# Minibinder mutations against a Marinomonas head decoration protein

The binder covered a patch of strands and loops on the head decoration protein from Marinomonas. The strands offered threonines, alanine, leucine and proline, along with an aspartate, while the neighboring loops added isoleucine, tyrosine and further acidic groups.

Target sequence: MSDNYGMASVEDVSENFIPFITGEKPQITDTVTIASGSNVAQRALLGRVTATGKYIPCVKTATDGSQIPRRIAIYATDATAADALCPVYCEVECNPSLLVLDDSWSSTNEVKELLADQGIYLRLPV

Starting binder, a helical minibinder of 81 residues: SYKDQIRRELERLLELAYQLRAQVRNQPANPNNEPVLEFFEHQLRQLMQRAGGDPSFDDIIQEIKEVLREIREEIRRKEQQ

This is the structural model for those sequences.
Amino acid sequence: MSDNYGMASVEDVSENFIPFITGEKPQITDTVTIASGSNVAQRALLGRVTATGKYIPCVKTATDGSQIPRRIAIYATDATAADALCPVYCEVECNPSLLVLDDSWSSTNEVKELLADQGIYLRLPV
Amino acid sequence: SYKDQIRRELERLLELAYQLRAQVRNQPANPNNEPVLEFFEHQLRQLMQRAGGDPSFDDIIQEIKEVLREIREEIRRKEQQ
């Protein structure tokens, strides 16, 4: 039969694009509730409020449980007026330069080991 | 088992779809709703591909499709208000 199956499309792609996902590990995702009063950026680091089980931006100095890095927002999510559902990465290999951190963290190096405990690995693109 | 994992993921997606439906029905219009709906539609397509046409999943897949359709209609209704 025909041996003409191997035609590949070659496209001009921008060399400036730096993807957030950096490995071949399949992502594990979920959807969480962002607590009312928060406005969450895309790729924001999230923590979980122990009393409610809802998520807010991870602030290092918090005392309600949300100081523990747990998830990364897939989309920006405005929950200022009401709770809102937010897809999140649970496990992922990702570029630390694109992670959005609250100013309470000095750098992504501070959260690297904490995130590895959750299955989130900060790795530069290969 | 692989089949049990697919069923659990479909059941979780259905639960999330019900939560999104309640969010859309009970709250003011929110531009976040459309991206979340599209994310769920993508998740369903991936699960359907993994299910490989196994008819044991047909009922839950159809229920998810119906709930997602209802969500889209409700989003449209809120945009018309």

All structures here were modeled, so every effect on binding is a prediction rather than a measurement. Each design was made from the template, meaning the best design up to that point, and compared with it.

## L20V

L20V shortened the binder's Leu20, which lay in helix 1 against the target's Leu85. As far as binding the target went, the mutation was predicted to be highly detrimental. No reliable bound arrangement emerged, and the template was kept. Valine may have been too short to reach Leu85, and its branching near the backbone also suits a helix less well.

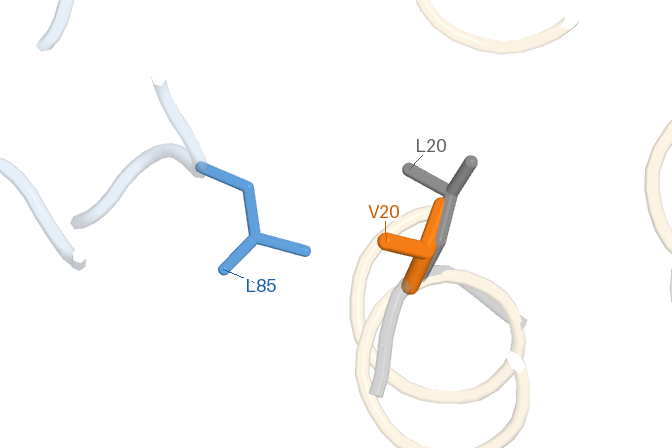
L20V overlaid on the template's pose near target Leu85, with the old side chain gray, the new one orange and target residues blue. Only one of the repeated predictions is pictured each time, with dashes for its possible hydrogen bonds; a bond that most other predictions lack is treated as absent in the text.

## P35K

P35K replaced a helix 2 proline that rested on the target's Tyr75. Against the template, the variant was predicted to bind tighter, and it became the new template.

Lys35 still lay on Tyr75, but the pose shifted. The binder's Asn30 gained a hydrogen bond to the backbone of target Asp78, while its Asn32 switched from that backbone to the backbone of Leu85. Removing proline may have let the helix settle differently, with lysine's long carbon chain still covering the aromatic ring.

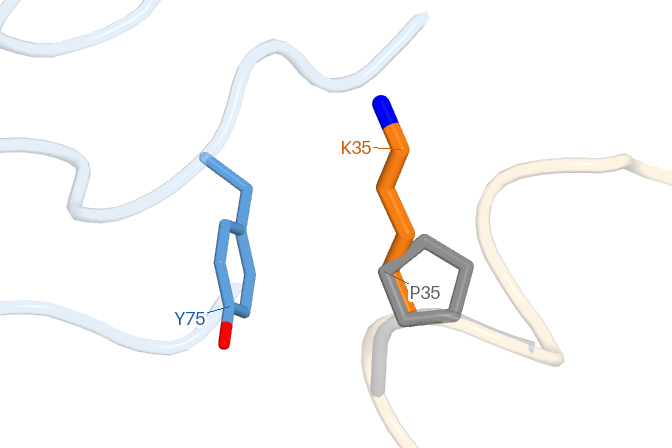
P35K beside target Tyr75.

## R12Q, L16I, V36E and F39L

In helix 1, Arg12 had formed a salt bridge with target Asp30 and a hydrogen bond to the backbone of Thr31, a residue Leu16 also touched. In helix 2, Val36 had met target Pro87, and Phe39 had nestled among Thr29, Ile74, Tyr75 and Pro87.

In the variant with all four mutations, the predicted interaction was greatly weakened. It lacked a credible pose and was dropped. Losing the salt bridge, placing a charge by Pro87 and reshaping the hydrophobic contacts could each have contributed.

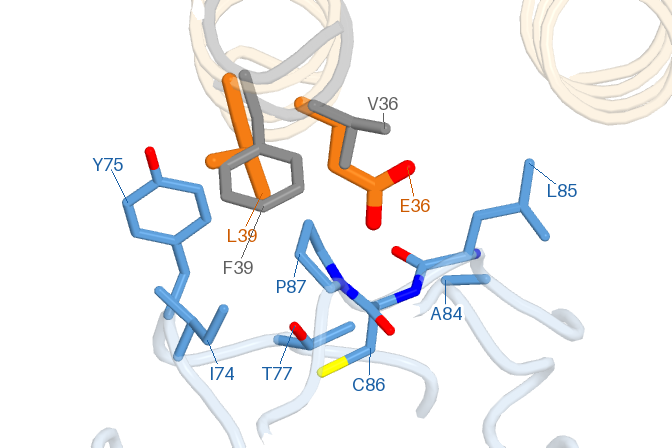
F39L and V36E overlaid on the template's pose near target Ile74, Tyr75, Leu85 and Pro87.

## F39L

F39L alone removed the binder's ring from among target Thr29, Ile74, Tyr75 and Pro87. This binder was expected to bind far less avidly than the template, which stayed in place. The model could not place it on the target with confidence. Leucine is hydrophobic too, so the site probably needed phenylalanine's size and flat face. This mutation could have been enough to explain the previous result.

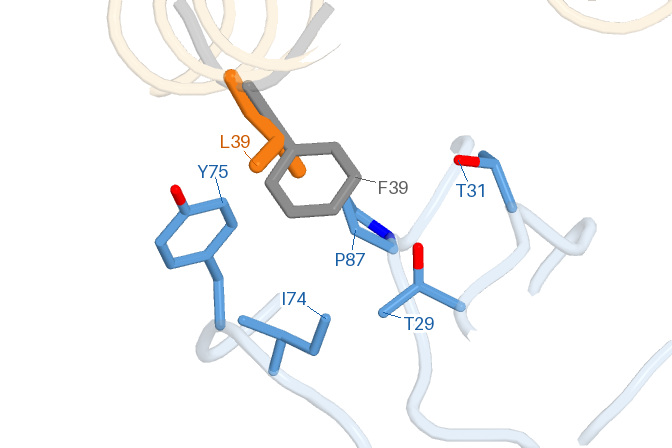
F39L overlaid on the template's pose among target Thr29, Thr31, Ile74, Tyr75 and Pro87.

## L16I and Q23E

The binder's Leu16 had touched target Thr31, while Gln23 had lain against Ala84 and Leu85 and hydrogen-bonded to the Leu85 backbone. Following L16I and Q23E, the binder was predicted to bind much more weakly. No dependable complex formed in the model, and neither mutation was kept. Glutamate may have been repelled by target Asp83, and isoleucine may have fitted Thr31 poorly, but the effects were not separated.

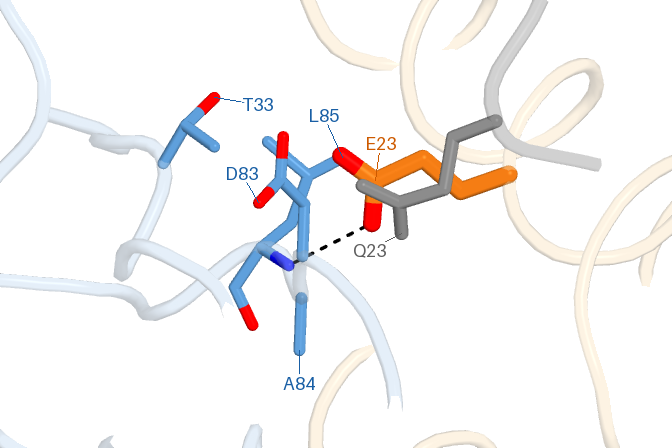
Q23E near target Asp83, Ala84 and Leu85.

## L20E and F40H

These mutations put polar groups in place of the binder's Leu20, on target Leu85, and Phe40, on target Thr31. For predicted binding, the pair was detrimental, and the template stood.

Glu20 still reached Leu85, His40 both touched and hydrogen-bonded to Thr31, and the binder's Gln23 gained a hydrogen bond to the backbone of target Asp83. The new bonds probably did not repay the cost of stripping water from polar side chains.

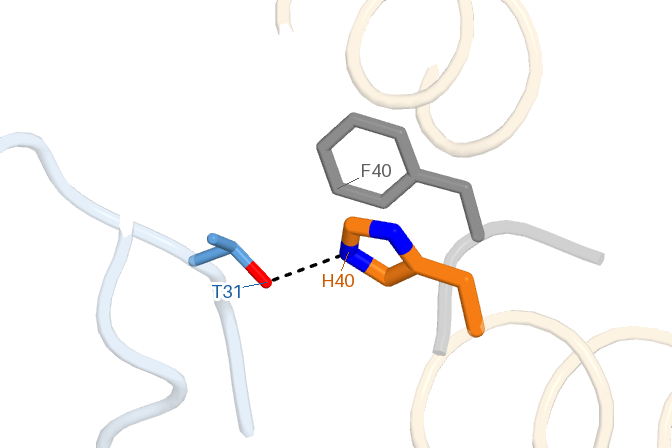
F40H beside target Thr31.

## R12E and F40K

R12E reversed the binder charge that paired with target Asp30, and F40K replaced the ring on target Thr31. Set against the template, the variant was predicted to bind far more weakly. It had no trustworthy pose and was discarded. Glu12 would have faced a like charge and could not have donated arginine's hydrogen bond to the Thr31 backbone, though Lys40 may have added to the loss.

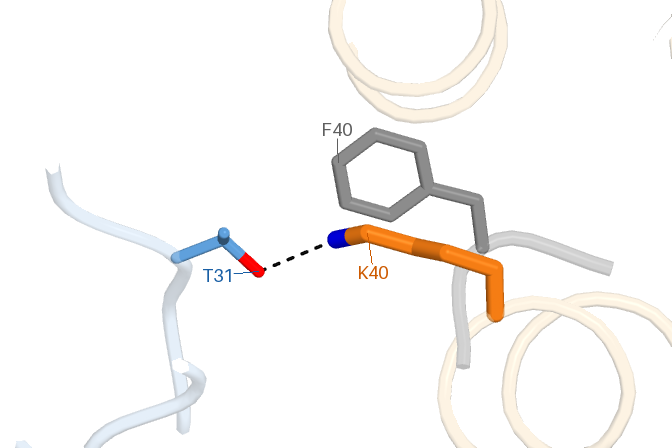
F40K beside target Thr31.

## Q19A and N32S

The binder's Gln19 had only grazed target Leu85, while Asn32 had touched Thr77 and hydrogen-bonded to the Leu85 backbone. In the Q19A and N32S variant, the modeled interaction was strengthened, and this design became the template.

Ala19 still grazed Leu85, Ser32 only brushed target Ala76 and Thr77, and the binder's Gln23 lost its packing against Leu85. These sparser contacts did not explain the gain. Alanine's preference for helices may have helped, but neither mutation was tested alone.

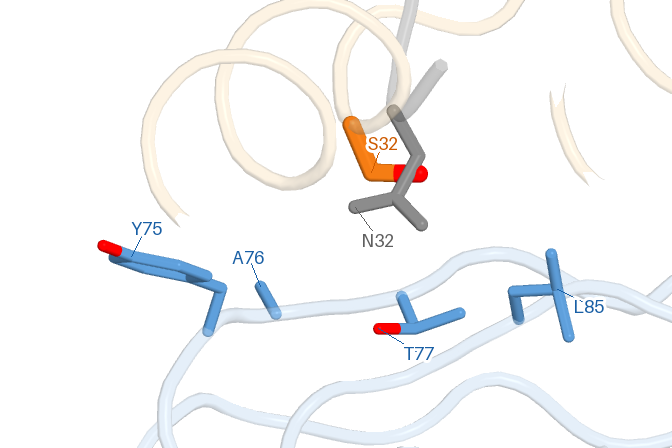
N32S near target Tyr75, Ala76, Thr77 and Leu85.

## R12S, A19Y, Q23A and N30R

The binder's Arg12 had engaged target Asp30 and Thr31, and Ala19 had sat at the edge of Leu85. Gln23 had touched Ala84 and bonded to the Leu85 backbone, and Asn30 to the Asp78 backbone.

With these mutations, the binder was expected to bind much less avidly than the template. No convincing pose was found, and the set was abandoned. Removing several polar contacts at once, while perhaps crowding Leu85 with tyrosine, was a plausible cause.

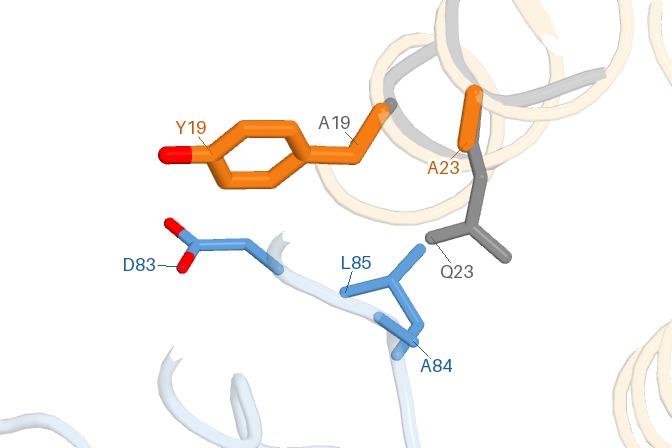
Q23A and A19Y overlaid on the template's pose near target Asp83, Ala84 and Leu85.

## L16V, Q23M, K35R and S56R

The binder's Leu16 had contacted target Thr31, Gln23 had met Ala84 and the Leu85 backbone, and Lys35 had covered Tyr75. Ser56, in helix 3, had no lasting target contact. After these mutations, predicted binding was much weaker, so the template was unchanged.

Val16 and Arg35 kept the same partners, and Arg56 stayed clear of the target. Met23 gave up the hydrogen bond but spread over Asp83, Ala84 and Leu85, and the binder's Val36 also reached Leu85. The contacts gave no clear reason for the drop, although the shorter valine may have covered Thr31 less well.

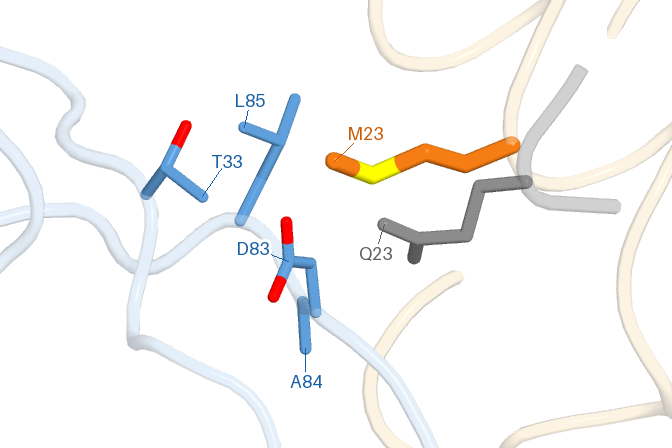
Q23M near target Thr33, Asp83, Ala84 and Leu85.

## Q23H and V36A

The binder's Gln23 had engaged target Ala84 and the Leu85 backbone, and Val36 had rested on Pro87. Where binding was concerned, Q23H with V36A was predicted to be very harmful. The pose became uncertain, and the pair was rejected. Alanine may have left a gap over Pro87, or the rigid histidine may have fitted the strand poorly.

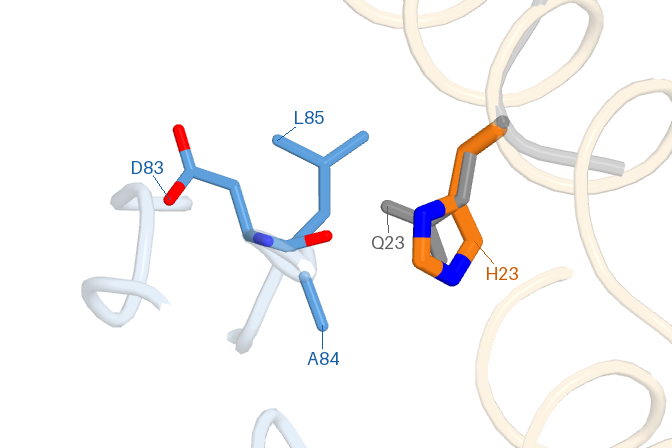
Q23H overlaid on the template's pose near target Asp83, Ala84 and Leu85.

## K3L

K3L changed a lysine near the start of helix 1 that made no sustained contact with the target. Variant and template were predicted to bind about equally, and the template was retained. Leu3 also stayed off the target, which probably explained the tolerance. The binder's Gln23 regained its packing on target Leu85 without evident benefit.

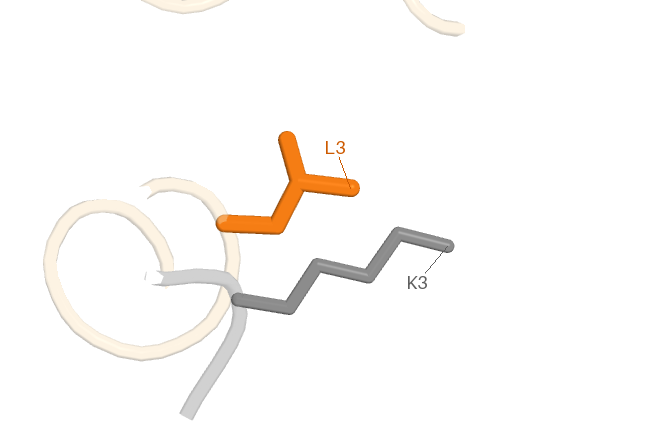
K3L, with no target residue close enough to be drawn.

## Q23M, H42M, S56Q and I75M

The binder's Gln23 had touched target Ala84 and bonded to the Leu85 backbone, whereas its His42, Ser56 and Ile75 had no persistent target contacts. In this variant, the predicted interaction was strengthened, and all four mutations entered the template.

Met23 lay across Asp83, Ala84 and Leu85, while the other new side chains remained off the target. The binder's Ser32 gained a hydrogen bond to the Asp78 backbone, and Val36 reached Leu85. Methionine's flexible, nonpolar chain plausibly suited this surface. However, Q23M had made the same contacts in a much poorer design, so the accompanying mutations mattered and it could not take sole credit.

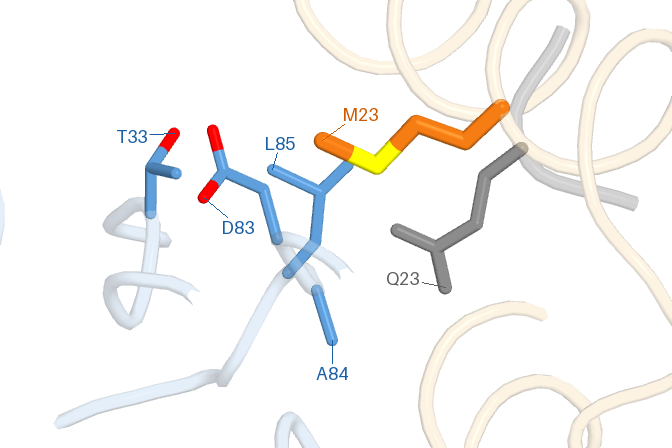
Q23M near target Thr33, Asp83, Ala84 and Leu85.

## Q27R, N30I, V36W and M42L

In the binder's loop, Gln27 had touched target Ala82 and bonded to the Asp83 backbone, and Asn30 had bonded to the Asp78 backbone. Val36 had lain against Leu85 and Pro87, with Met42 off the interface.

This binder was expected to hold the target far less avidly than the template. It found no well-defined pose and went no further. Tryptophan may have overfilled valine's space, and isoleucine could not have made a side-chain hydrogen bond, but no single cause was isolated.

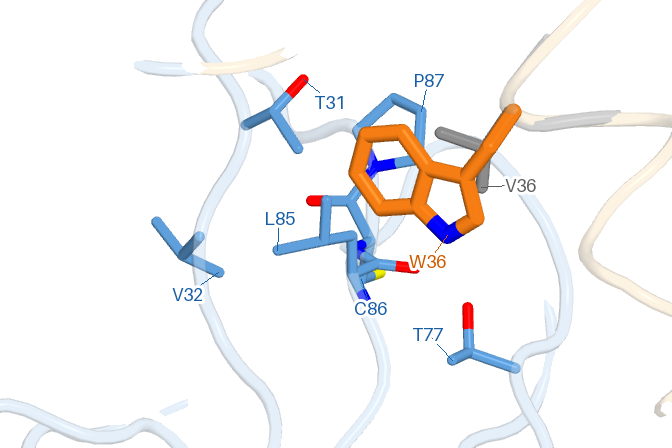
V36W overlaid on the template's pose near target Thr31, Leu85 and Pro87.

## F40K

F40K, this time alone, replaced the binder's phenylalanine on target Thr31. Following the mutation, the binder was predicted to bind more weakly, and Phe40 was kept. Lys40 still touched Thr31 and added a hydrogen bond to it. That bond apparently did not compensate for losing a broad nonpolar face and bringing a charge into the interface.

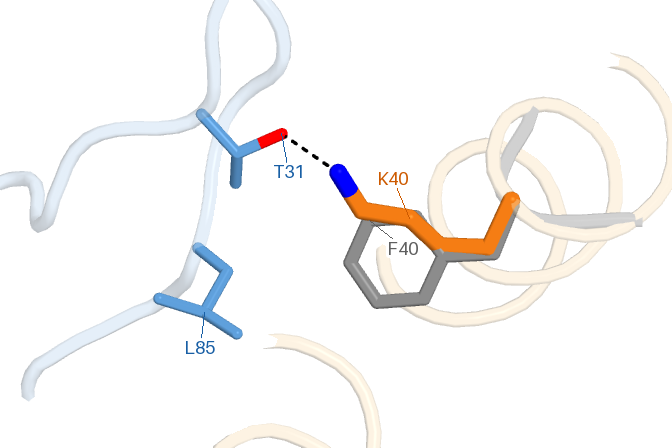
F40K near target Thr31 and Leu85.

## K35Y and F40H

The binder's Lys35 had covered target Tyr75, and Phe40 had covered Thr31. For binding, K35Y with F40H was predicted to be strongly detrimental, and neither was adopted.

Tyr35 still met Tyr75, but His40 hydrogen-bonded to Thr31 without packing against it, and the binder's Gln27 lost its contact with target Ala82. The result fitted a preference for nonpolar cover at position 40, though the bulkier Tyr35 may also have disturbed the fit.

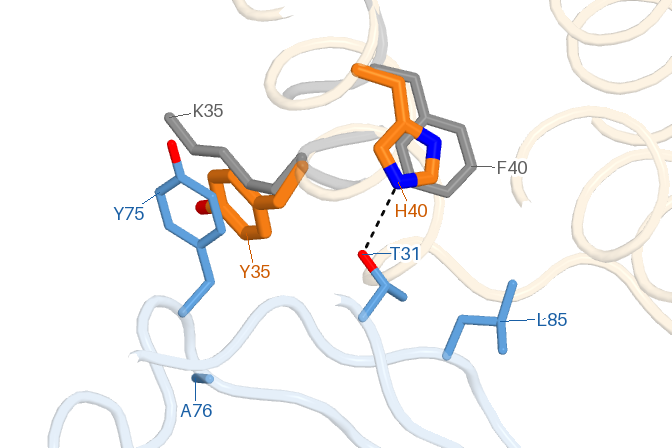
F40H and K35Y near target Thr31 and Tyr75.

## The best design and what the target favored

The best design carried Q19A, Q23M, N32S, P35K, H42M, S56Q and I75M. It was predicted to bind far better than the starting binder, with a confidently modeled interface.

Final sequence: SYKDQIRRELERLLELAYALRAMVRNQPANPSNEKVLEFFEMQLRQLMQRAGGDPQFDDIIQEIKEVLREIREEMRRKEQQ

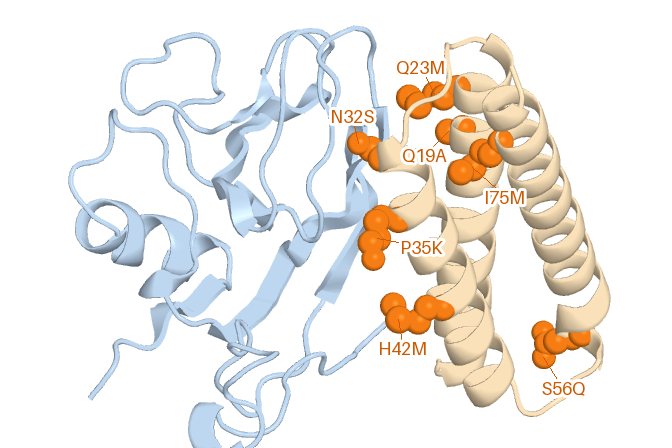
The whole final complex, with the target pale blue, the binder pale orange and side chains that differ from the start as orange spheres.

The predictions favored a close-fitting hydrophobic center. Single mutations supported a large aromatic side chain at binder position 39, among target Thr29, Ile74, Tyr75 and Pro87, as well as leucine at 20 against Leu85 and phenylalanine at 40 against Thr31. At position 35, lysine was preferred to proline over Tyr75. Evidence from combined mutations, which was less certain, favored leucine at 16 on Thr31, valine at 36 on Leu85 and Pro87, and methionine at 23 across Asp83 to Leu85.

Around that center, the best model placed polar side chains. The binder's Arg12 paired with target Asp30 and the Thr31 backbone, Gln27 bonded to the Asp83 backbone, and Asn30 and Ser32 bonded to the Asp78 backbone.

The predictions argued against shrinking positions 20 or 39, and against making position 40 polar even when that added a hydrogen bond. More tentatively, they disfavored removing the positive charge at 12, using isoleucine or valine at 16, and putting a charged, much smaller or much larger side chain at 36.